Nanobody mutations against a Nudix hydrolase domain-containing protein

An arginine in a loop was the most distinctive residue of this site on the target, a Nudix hydrolase domain-containing protein. Arginine has a long, partly nonpolar side chain that ends in a flat, positively charged guanidinium group, so it can meet a partner in several ways.

The target sequence was: MTMLYKKKVHAYITREKEGVMQLLVFKHRDIREAGIQVPGGTVYEGETLEAAILREVQEESGLRHFCIERFLSDYIIYMKEKKEYQKRHFFHISLLTDVKDTWEHIVSAGEEDKGLVFCYEWIDINKCPELAGKQGEFLHLLEDVYVK

The binder was a nanobody (VHH) that started as: QVQLVETGGGLVQPGGSLRLSCTASGFTFSMFDMNWVRQAPGKGLEWLSGISNGGGYTYYADSVKGRFTISRDNAKNTLYLQMNSLQPDDTAVYFCAKNQYDGPPSRGIDELDIWGQGTQVTVSS

This is the structural model for those sequences.
């Protein structure tokens, strides 16, 4: 490989409620400037992308019952503050059980995020605000994954 | 049809023990956190205990901690409550109930969507 990058995964977790497709997002309780985000994190050495996204969703949201619908796409970005390239992989995730409209979750693991409080809510995907760090880059692909 | 059925109630003397069972049908039992709740005569519902879907985490109200033990057998779709050192204040109808939502566990009754019909426990000399 001629380019060094850190592998990251991100989850677009969706549900349909009252005819509206909604996206699960969170904000940091204590770090307002972090913006609106989707669950995700670093892929560990030896871990597949699929294993990483399943682990990260549980660690960052507390959800236990969900499945990968499909891989959506990826991009490479340079992170100036970390002086590193990241390859960010996006997955469409669906729920197997009901989930609350809002909750707070204390992140249970991870080197950078452990102990942070994430405040979860659902937004109408057609009215989605700009997500932090270009995390919304592939939301348009969910329109192409029409309720299959 | 979704159903929870409690058994094992009855009359017991103070200091005695009972084991309640709750058999689940109509849903995938192993996916959900489960709970025991009681209602004493003339009183409201009191959440007693909860257990995670896989059985690895258990939670107790202070009023029963140390005396009651929640457990589950996912292969038999059955929830249990072992009750020791029973006293007259433990007299109540005991219900098993299912958490509605996935996510961080919560203690209490607000997120319980499916309830059994209950089993009577009477502690009396």
């Amino acid at each position: 490989m001629t380019m060094l990058y850190k592998k990251k995964v991100h989850a677009y977790i969706t549900r349909e409620k009252e005819g509206v497709m909604q996206l699960l997002v969170f904000k940091h309780r204590d770090i307002r400037e972090a913006g609106i985000q989707v669950p995700g994190g670093t892929v560990y050495e030896g871990e597949t992308l699929e294993a990483a996204i399943l682990r990260e969703v549980q660690e960052e949201s507390g959800l236990r019952h969900f499945c990968i619908e499909r891989f959506l796409s990826d991009y490479i970005i340079y992170m100036k503050e970390k002086k590193e390239y990241q390859k960010r992989h996006f997955f469409h995730i669906s729920l197997l059980t009901d989930v609350k409209d809002t909750w707070e979750h204390i992140v249970s693991a991870g080197e950078e995020d452990k102990g942070l409080v994430f405040c979860y809510e659902w937004i109408d995907i057609n009215k989605c605000p700009e997500l932090a760090g270009k995390q919304g880059e592939f939301l348009h692909l969910l329109e192409d994954v029409y309720v299959k | 049809q979704v159903q929870l059925v409690e058994t094992g109630g009855g009359l017991v003397q103070p200091g005695g023990s009972l084991r309640l069972s709750c058999t689940a049908s109509g849903f995938t039992f192993s996916m959900f956190d489960m709970n025991w709740v009681r209602q004493a005569p003339g009183k409201g519902l009191e959440w007693l205990s909860g257990i995670s879907n896989g059985g690895g985490y258990t939670y107790y109200a202070d009023s029963v901690k140390g005396r009651f033990t929640i457990s589950r057998d996912n292969a038999k779709n059955t929830l249990y409550l072992q009750m020791n050192s029973l006293q007259p204040d433990d007299t109540a109808v005991y219900f098993c109930a299912k958490n509605q939502y996935d996510g961080p566990p919560s203690r209490g009754i607000d997120e319980l969507d499916i309830w059994g019909q209950g089993t009577q426990v009477t502690v009396s000399s």

The structures and binding effects described here were model predictions, and experiments might show something different. Residues were numbered sequentially along each chain, not by an antibody scheme. Each round made one mutation in the template, meaning the best design up to that point.

Round 1. M31T, in the binder's CDR1, was predicted to be unfavorable for binding. It replaced a long, flexible, nonpolar side chain with a short, branched, polar one. Neither the starting design nor the mutant could be placed on the target with confidence, so no particular contact explained the decline.

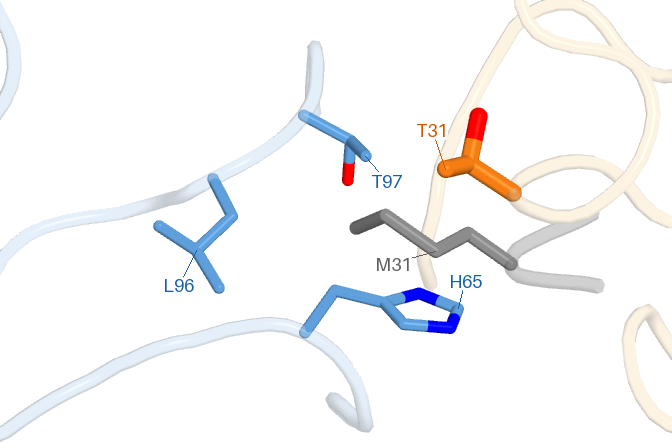
The binder's M31T near target H65, L96 and T97, with the old side chain in gray, the new one in orange and target residues in blue. The close-ups each come from a single predicted structure, whose polar contacts are dashed; the text goes by what most predictions agree on, which may be fewer bonds.

Round 2. Applied to the template, P104Y in CDR3 disfavored binding in the model. Proline restrains the backbone, whereas tyrosine frees it and adds a bulky ring. Either change might have mattered, but both poses were too uncertain to tell.

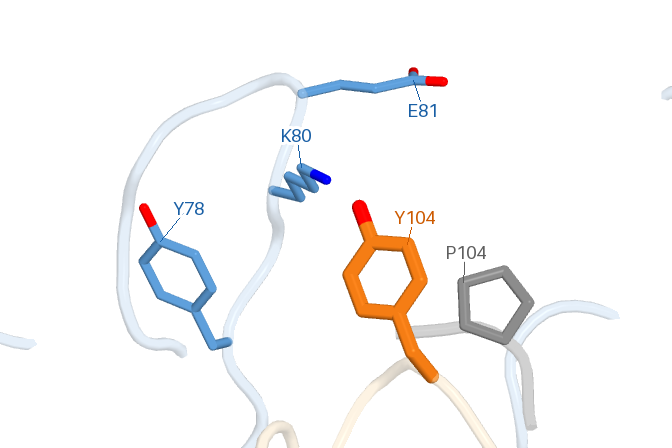
P104Y near target Y78, K80 and E81, with the old binder laid onto the new pose.

Round 3. With Y101N in CDR3, the binder was expected to hold the target less strongly. A broad aromatic surface gave way to a small amide, perhaps leaving less to bury. Again there was no dependable pose on which to check that idea.

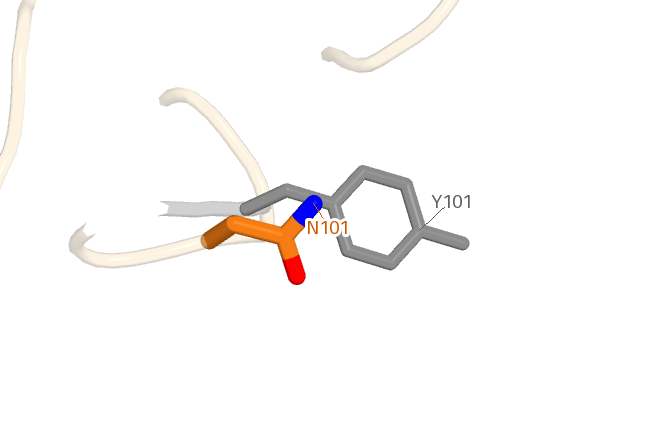
Y101N with the old binder laid onto the new pose and no target residue near enough to draw.

Round 4. D102T, also in CDR3, was computed to be unfavorable. It removed a negative charge and put a branch next to the backbone. The binder's placement was unresolved before and after, so the cause stayed open.

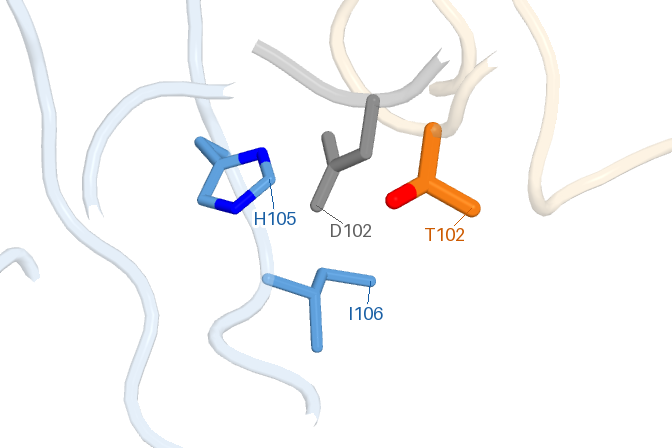
D102T near target H105 and I106, with the old binder superimposed on the new pose.

Round 5. Made on the same template, D102G disfavored predicted binding and gave no reliable pose either. Threonine and glycine have little in common, which suggested that losing the carboxylate was the shared problem. The starting design remained the template.

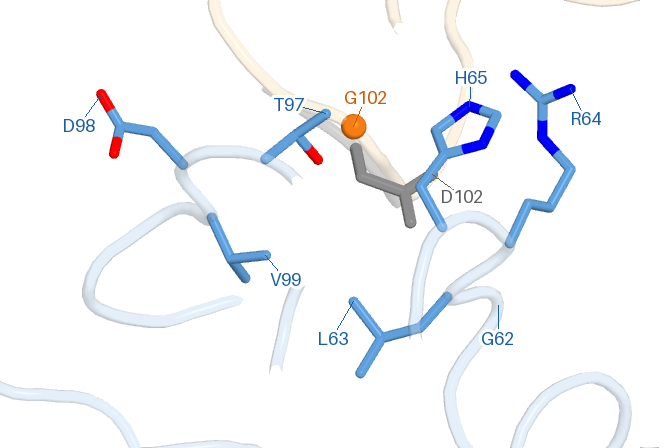
D102G with target G62 to H65 and T97 to V99.

Round 6. With S52F in CDR2, the binder was predicted to bind more strongly. The complex now had a credible pose, in which the new phenyl ring lay against target R64. The ring probably gave the arginine a nonpolar surface that serine was too small and polar to supply. This mutant became the template.

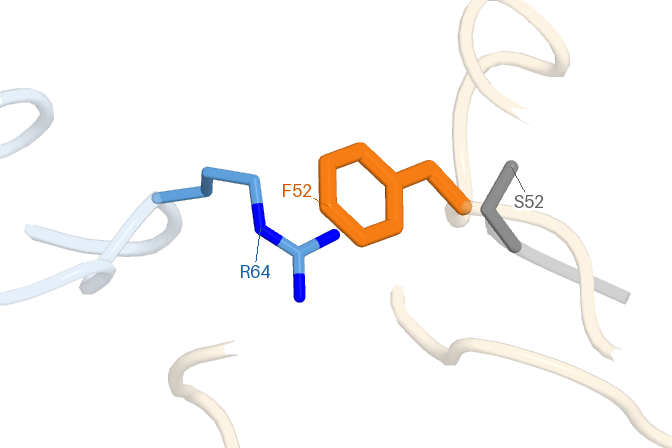
S52F beside target R64.

Round 7. F52W was unfavorable in the prediction. The binder's F52 had rested on target R64, but with tryptophan the pose became uncertain again. The larger indole may have exceeded the room beside the arginine, and phenylalanine was kept.

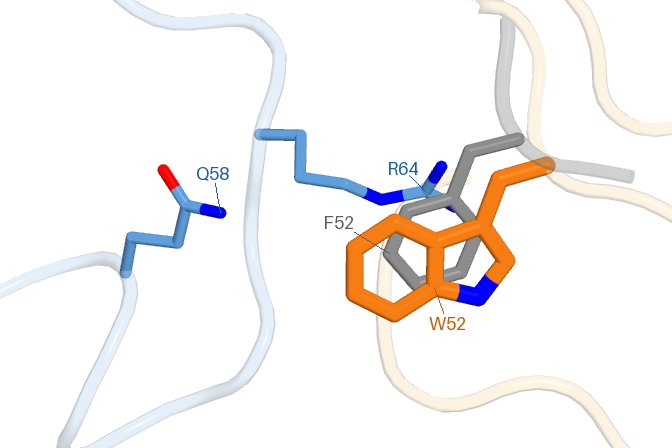
F52W with target Q58 and R64.

Round 8. Applied to the template, G103D in CDR3 strongly disfavored modelled binding. The binder's G103 had hydrogen-bonded to target R64 through its backbone, and the mutant had no trustworthy placement. An acid near an arginine might look attractive, but this backbone contact plausibly required a close approach or a conformation that suited glycine.

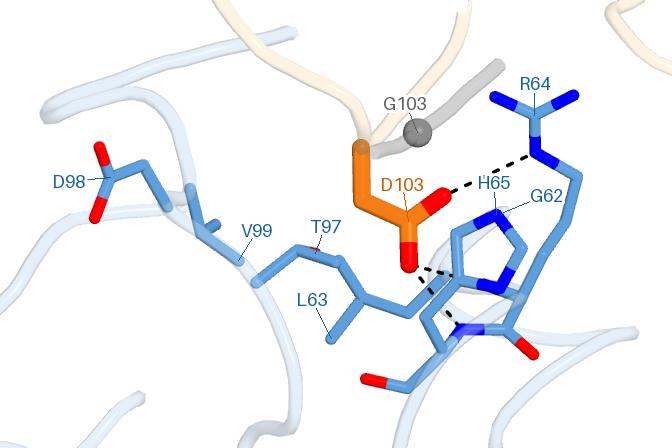
G103D with target G62 to H65 and T97 to V99.

Round 9. Carrying G103S, the binder was expected to bind far less strongly. The pose that had brought its backbone up to target R64 was again no longer supported. Since serine is small and neutral, the trouble seemed to lie in having a side chain here at all.

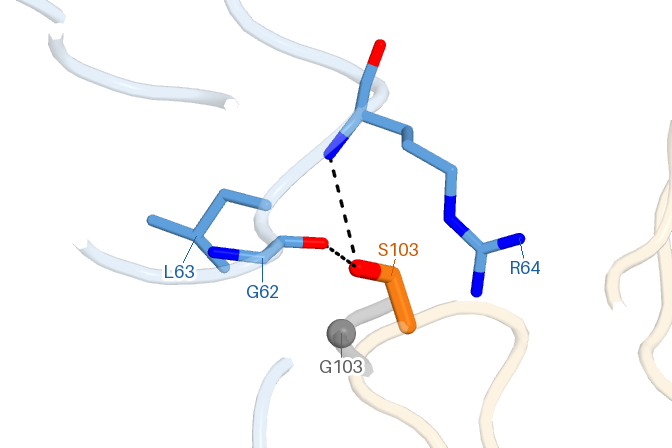
G103S near target G62, L63 and R64.

Round 10. E111D in CDR3 was predicted to be favorable. Both acids lay against target K100 and formed a salt bridge with it. Elsewhere, the binder's M31 lost its packing against target T97, and its N53 lost a hydrogen bond to target H65. The contacts therefore did not explain the gain, although the shorter aspartate may have held the salt bridge at less cost in flexibility. E111D joined S52F in the template.

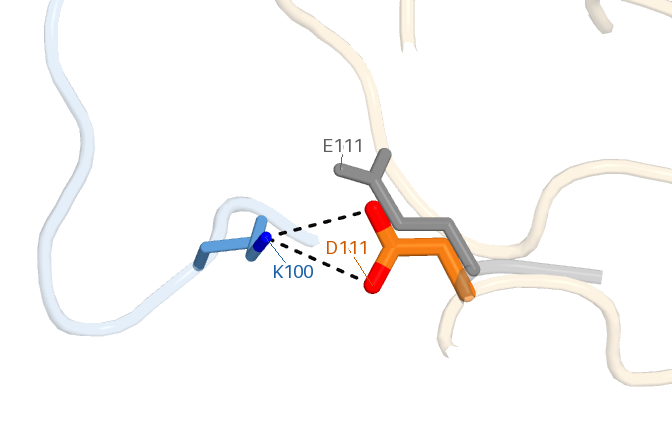
E111D beside target K100.

Round 11. On this template, D102T heavily disfavored computed binding. The binder's D102 had nestled against target L63, R64 and H65, hydrogen-bonded to the backbone of R64 and H65, and formed a salt bridge with R64. Its own backbone had also bonded to that of target D98. With threonine, the model could no longer place the binder securely, probably because a neutral hydroxyl could not both grip the loop backbone and pair with the arginine's charge.

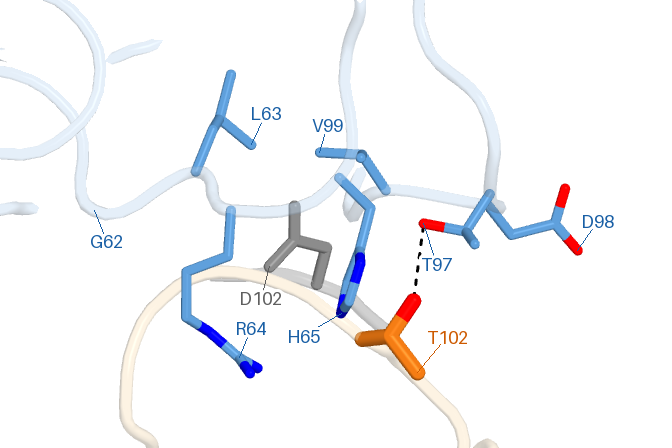
D102T among target G62 to H65 and T97 to V99.

Round 12. With N53S in CDR2, the binder was modelled to bind more strongly. Asparagine had hydrogen-bonded to target R64 and leaned on H65, whereas serine hydrogen-bonded to both. The binder's M31 also gained packing against target L96 and recovered it against T97. The smaller side chain may have let CDR1 and CDR2 settle more comfortably onto the target. N53S was carried forward.

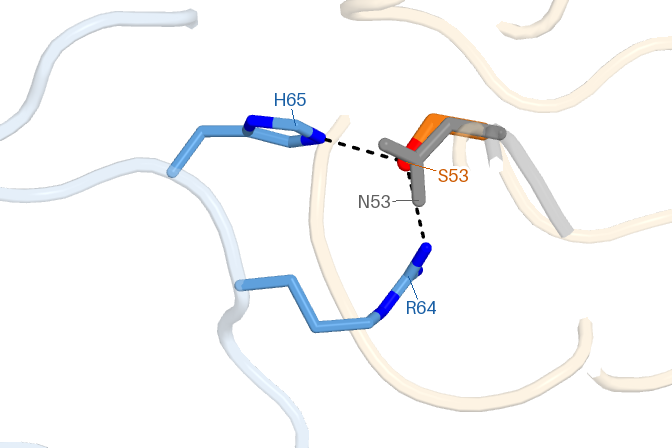
N53S with target R64 and H65.

Round 13. G103F was predicted to be highly unfavorable. Glycine's backbone hydrogen bond to target R64 could no longer be traced, because the whole pose became doubtful. A hydrophobic ring fared as poorly as the acid and the hydroxyl had, which fitted a position with little tolerance for side chains.

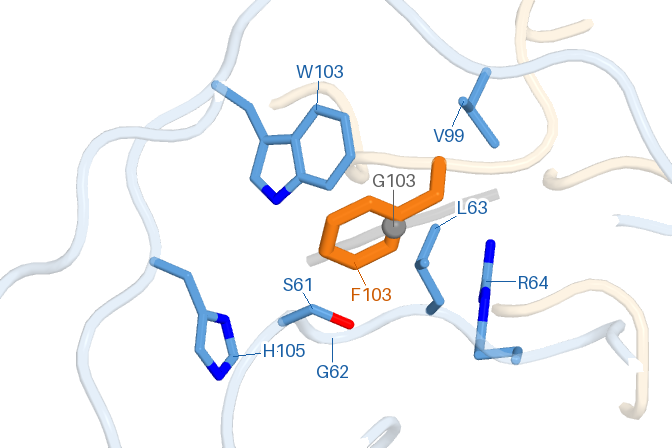
G103F with target S61 to R64, V99, W103 and H105.

Round 14. Introduced into the template, D102Y sharply disfavored binding in the model. Aspartate had engaged both the charge of target R64 and the backbone of R64 and H65, while the tyrosine mutant found no convincing pose. A large, neutral phenol was presumably a poor substitute for a compact carboxylate so close to the loop.

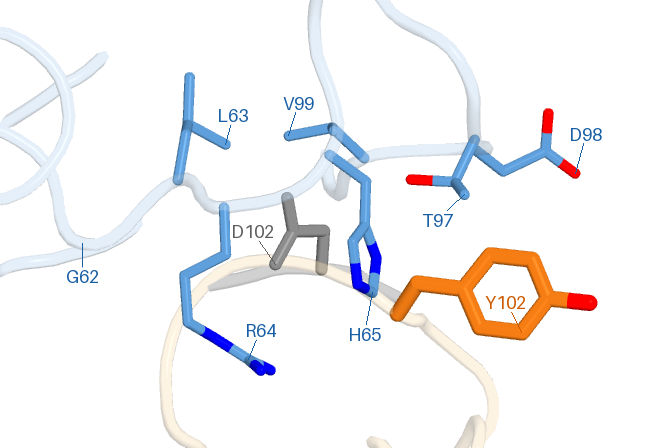
D102Y with target G62 to H65 and T97 to V99.

Round 15. With F52L, the binder was expected to bind about as strongly as before. Leucine sat against target R64, as phenylalanine had. Given the poorer results with serine and tryptophan, this suggested that moderate nonpolar bulk mattered more than aromaticity. The template kept F52.

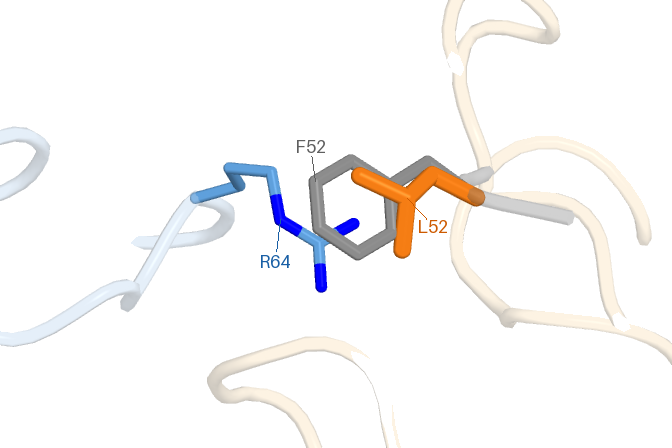
F52L beside target R64.

Round 16. S53G had essentially no predicted effect. Serine's hydrogen bonds to target R64 and H65 disappeared, and glycine only grazed R64, so the contacts alone would have suggested a loss. Serine's advantage over asparagine may thus have come more from its small size than from its hydroxyl. The template kept S53.

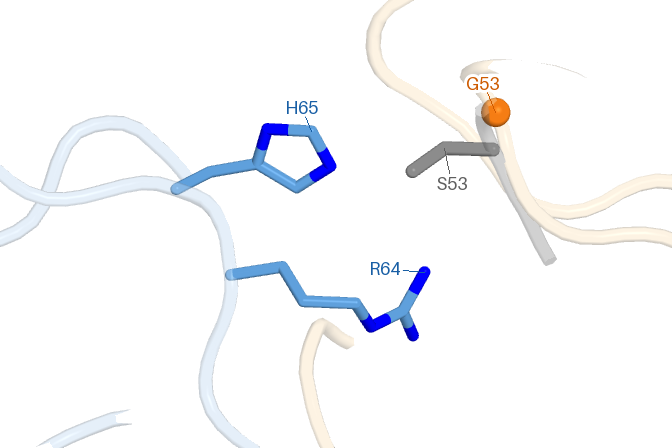
S53G near target R64 and H65.

Round 17. Applied to the template, D102H strongly disfavored predicted binding. The arrangement in which aspartate bonded to target R64, H65 and D98 gave way to an unreliable pose. Histidine can form hydrogen bonds, but like threonine, glycine and tyrosine it lacks the negative charge, which was the likeliest common cause.

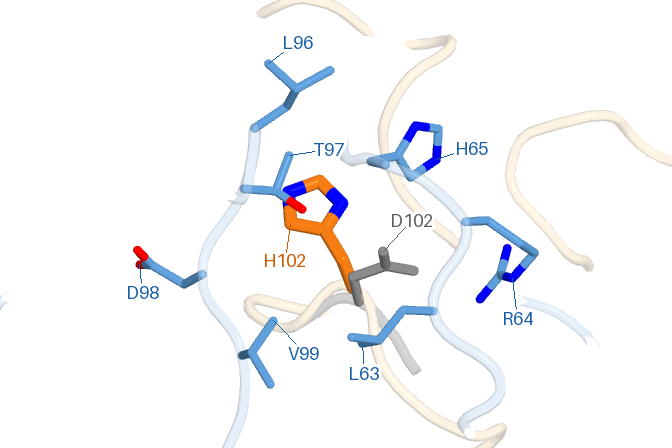
D102H laid onto the earlier design's pose, with target L63 to H65 and L96 to V99.

The best design overall was the one from round 12, carrying S52F, N53S and E111D. It was predicted to bind far better than the start, and its interface was modelled with confidence.

Its sequence was: QVQLVETGGGLVQPGGSLRLSCTASGFTFSMFDMNWVRQAPGKGLEWLSGIFSGGGYTYYADSVKGRFTISRDNAKNTLYLQMNSLQPDDTAVYFCAKNQYDGPPSRGIDDLDIWGQGTQVTVSS

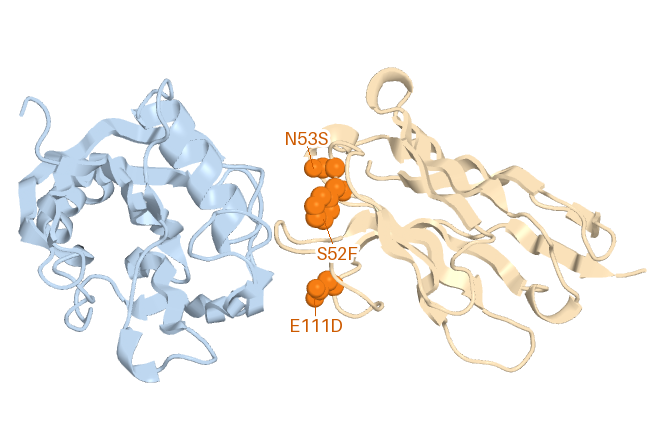
The whole final complex, with the target in pale blue, the binder in pale orange and the side chains changed by S52F, N53S and E111D as orange spheres.

Taken together, the predictions favored a binder that surrounded target R64 while also holding the loop from L96 to K100. The most demanding binder positions were in CDR3. Position 102 called for aspartate, which met both the arginine's charge and the neighboring backbone, and position 103 called for glycine, whose own backbone bonded to the arginine. Every replacement tried at either position was predicted to weaken binding.

In CDR2, the model preferred a medium-sized hydrophobic side chain at 52, either phenylalanine or leucine, and a small residue at 53, either serine or glycine. In CDR1, the binder's D33 added a salt bridge to target R64 and its F32 rested on target T97, though neither was varied.

Opposite target K100, the predictions favored aspartate over glutamate at binder position 111. Packing completed the interface: binder M31 met target H65, L96 and T97, binder Y101 lay along target D98 to K100, and binder P104 touched the target's strand residues W103 and H105. These binder positions were mutated only in the poorly placed starting design, so the case for keeping them was more tentative. The changes to avoid, by these predictions, were loss of the carboxylate at 102, a side chain at 103, serine or tryptophan at 52, and the bulkier asparagine at 53.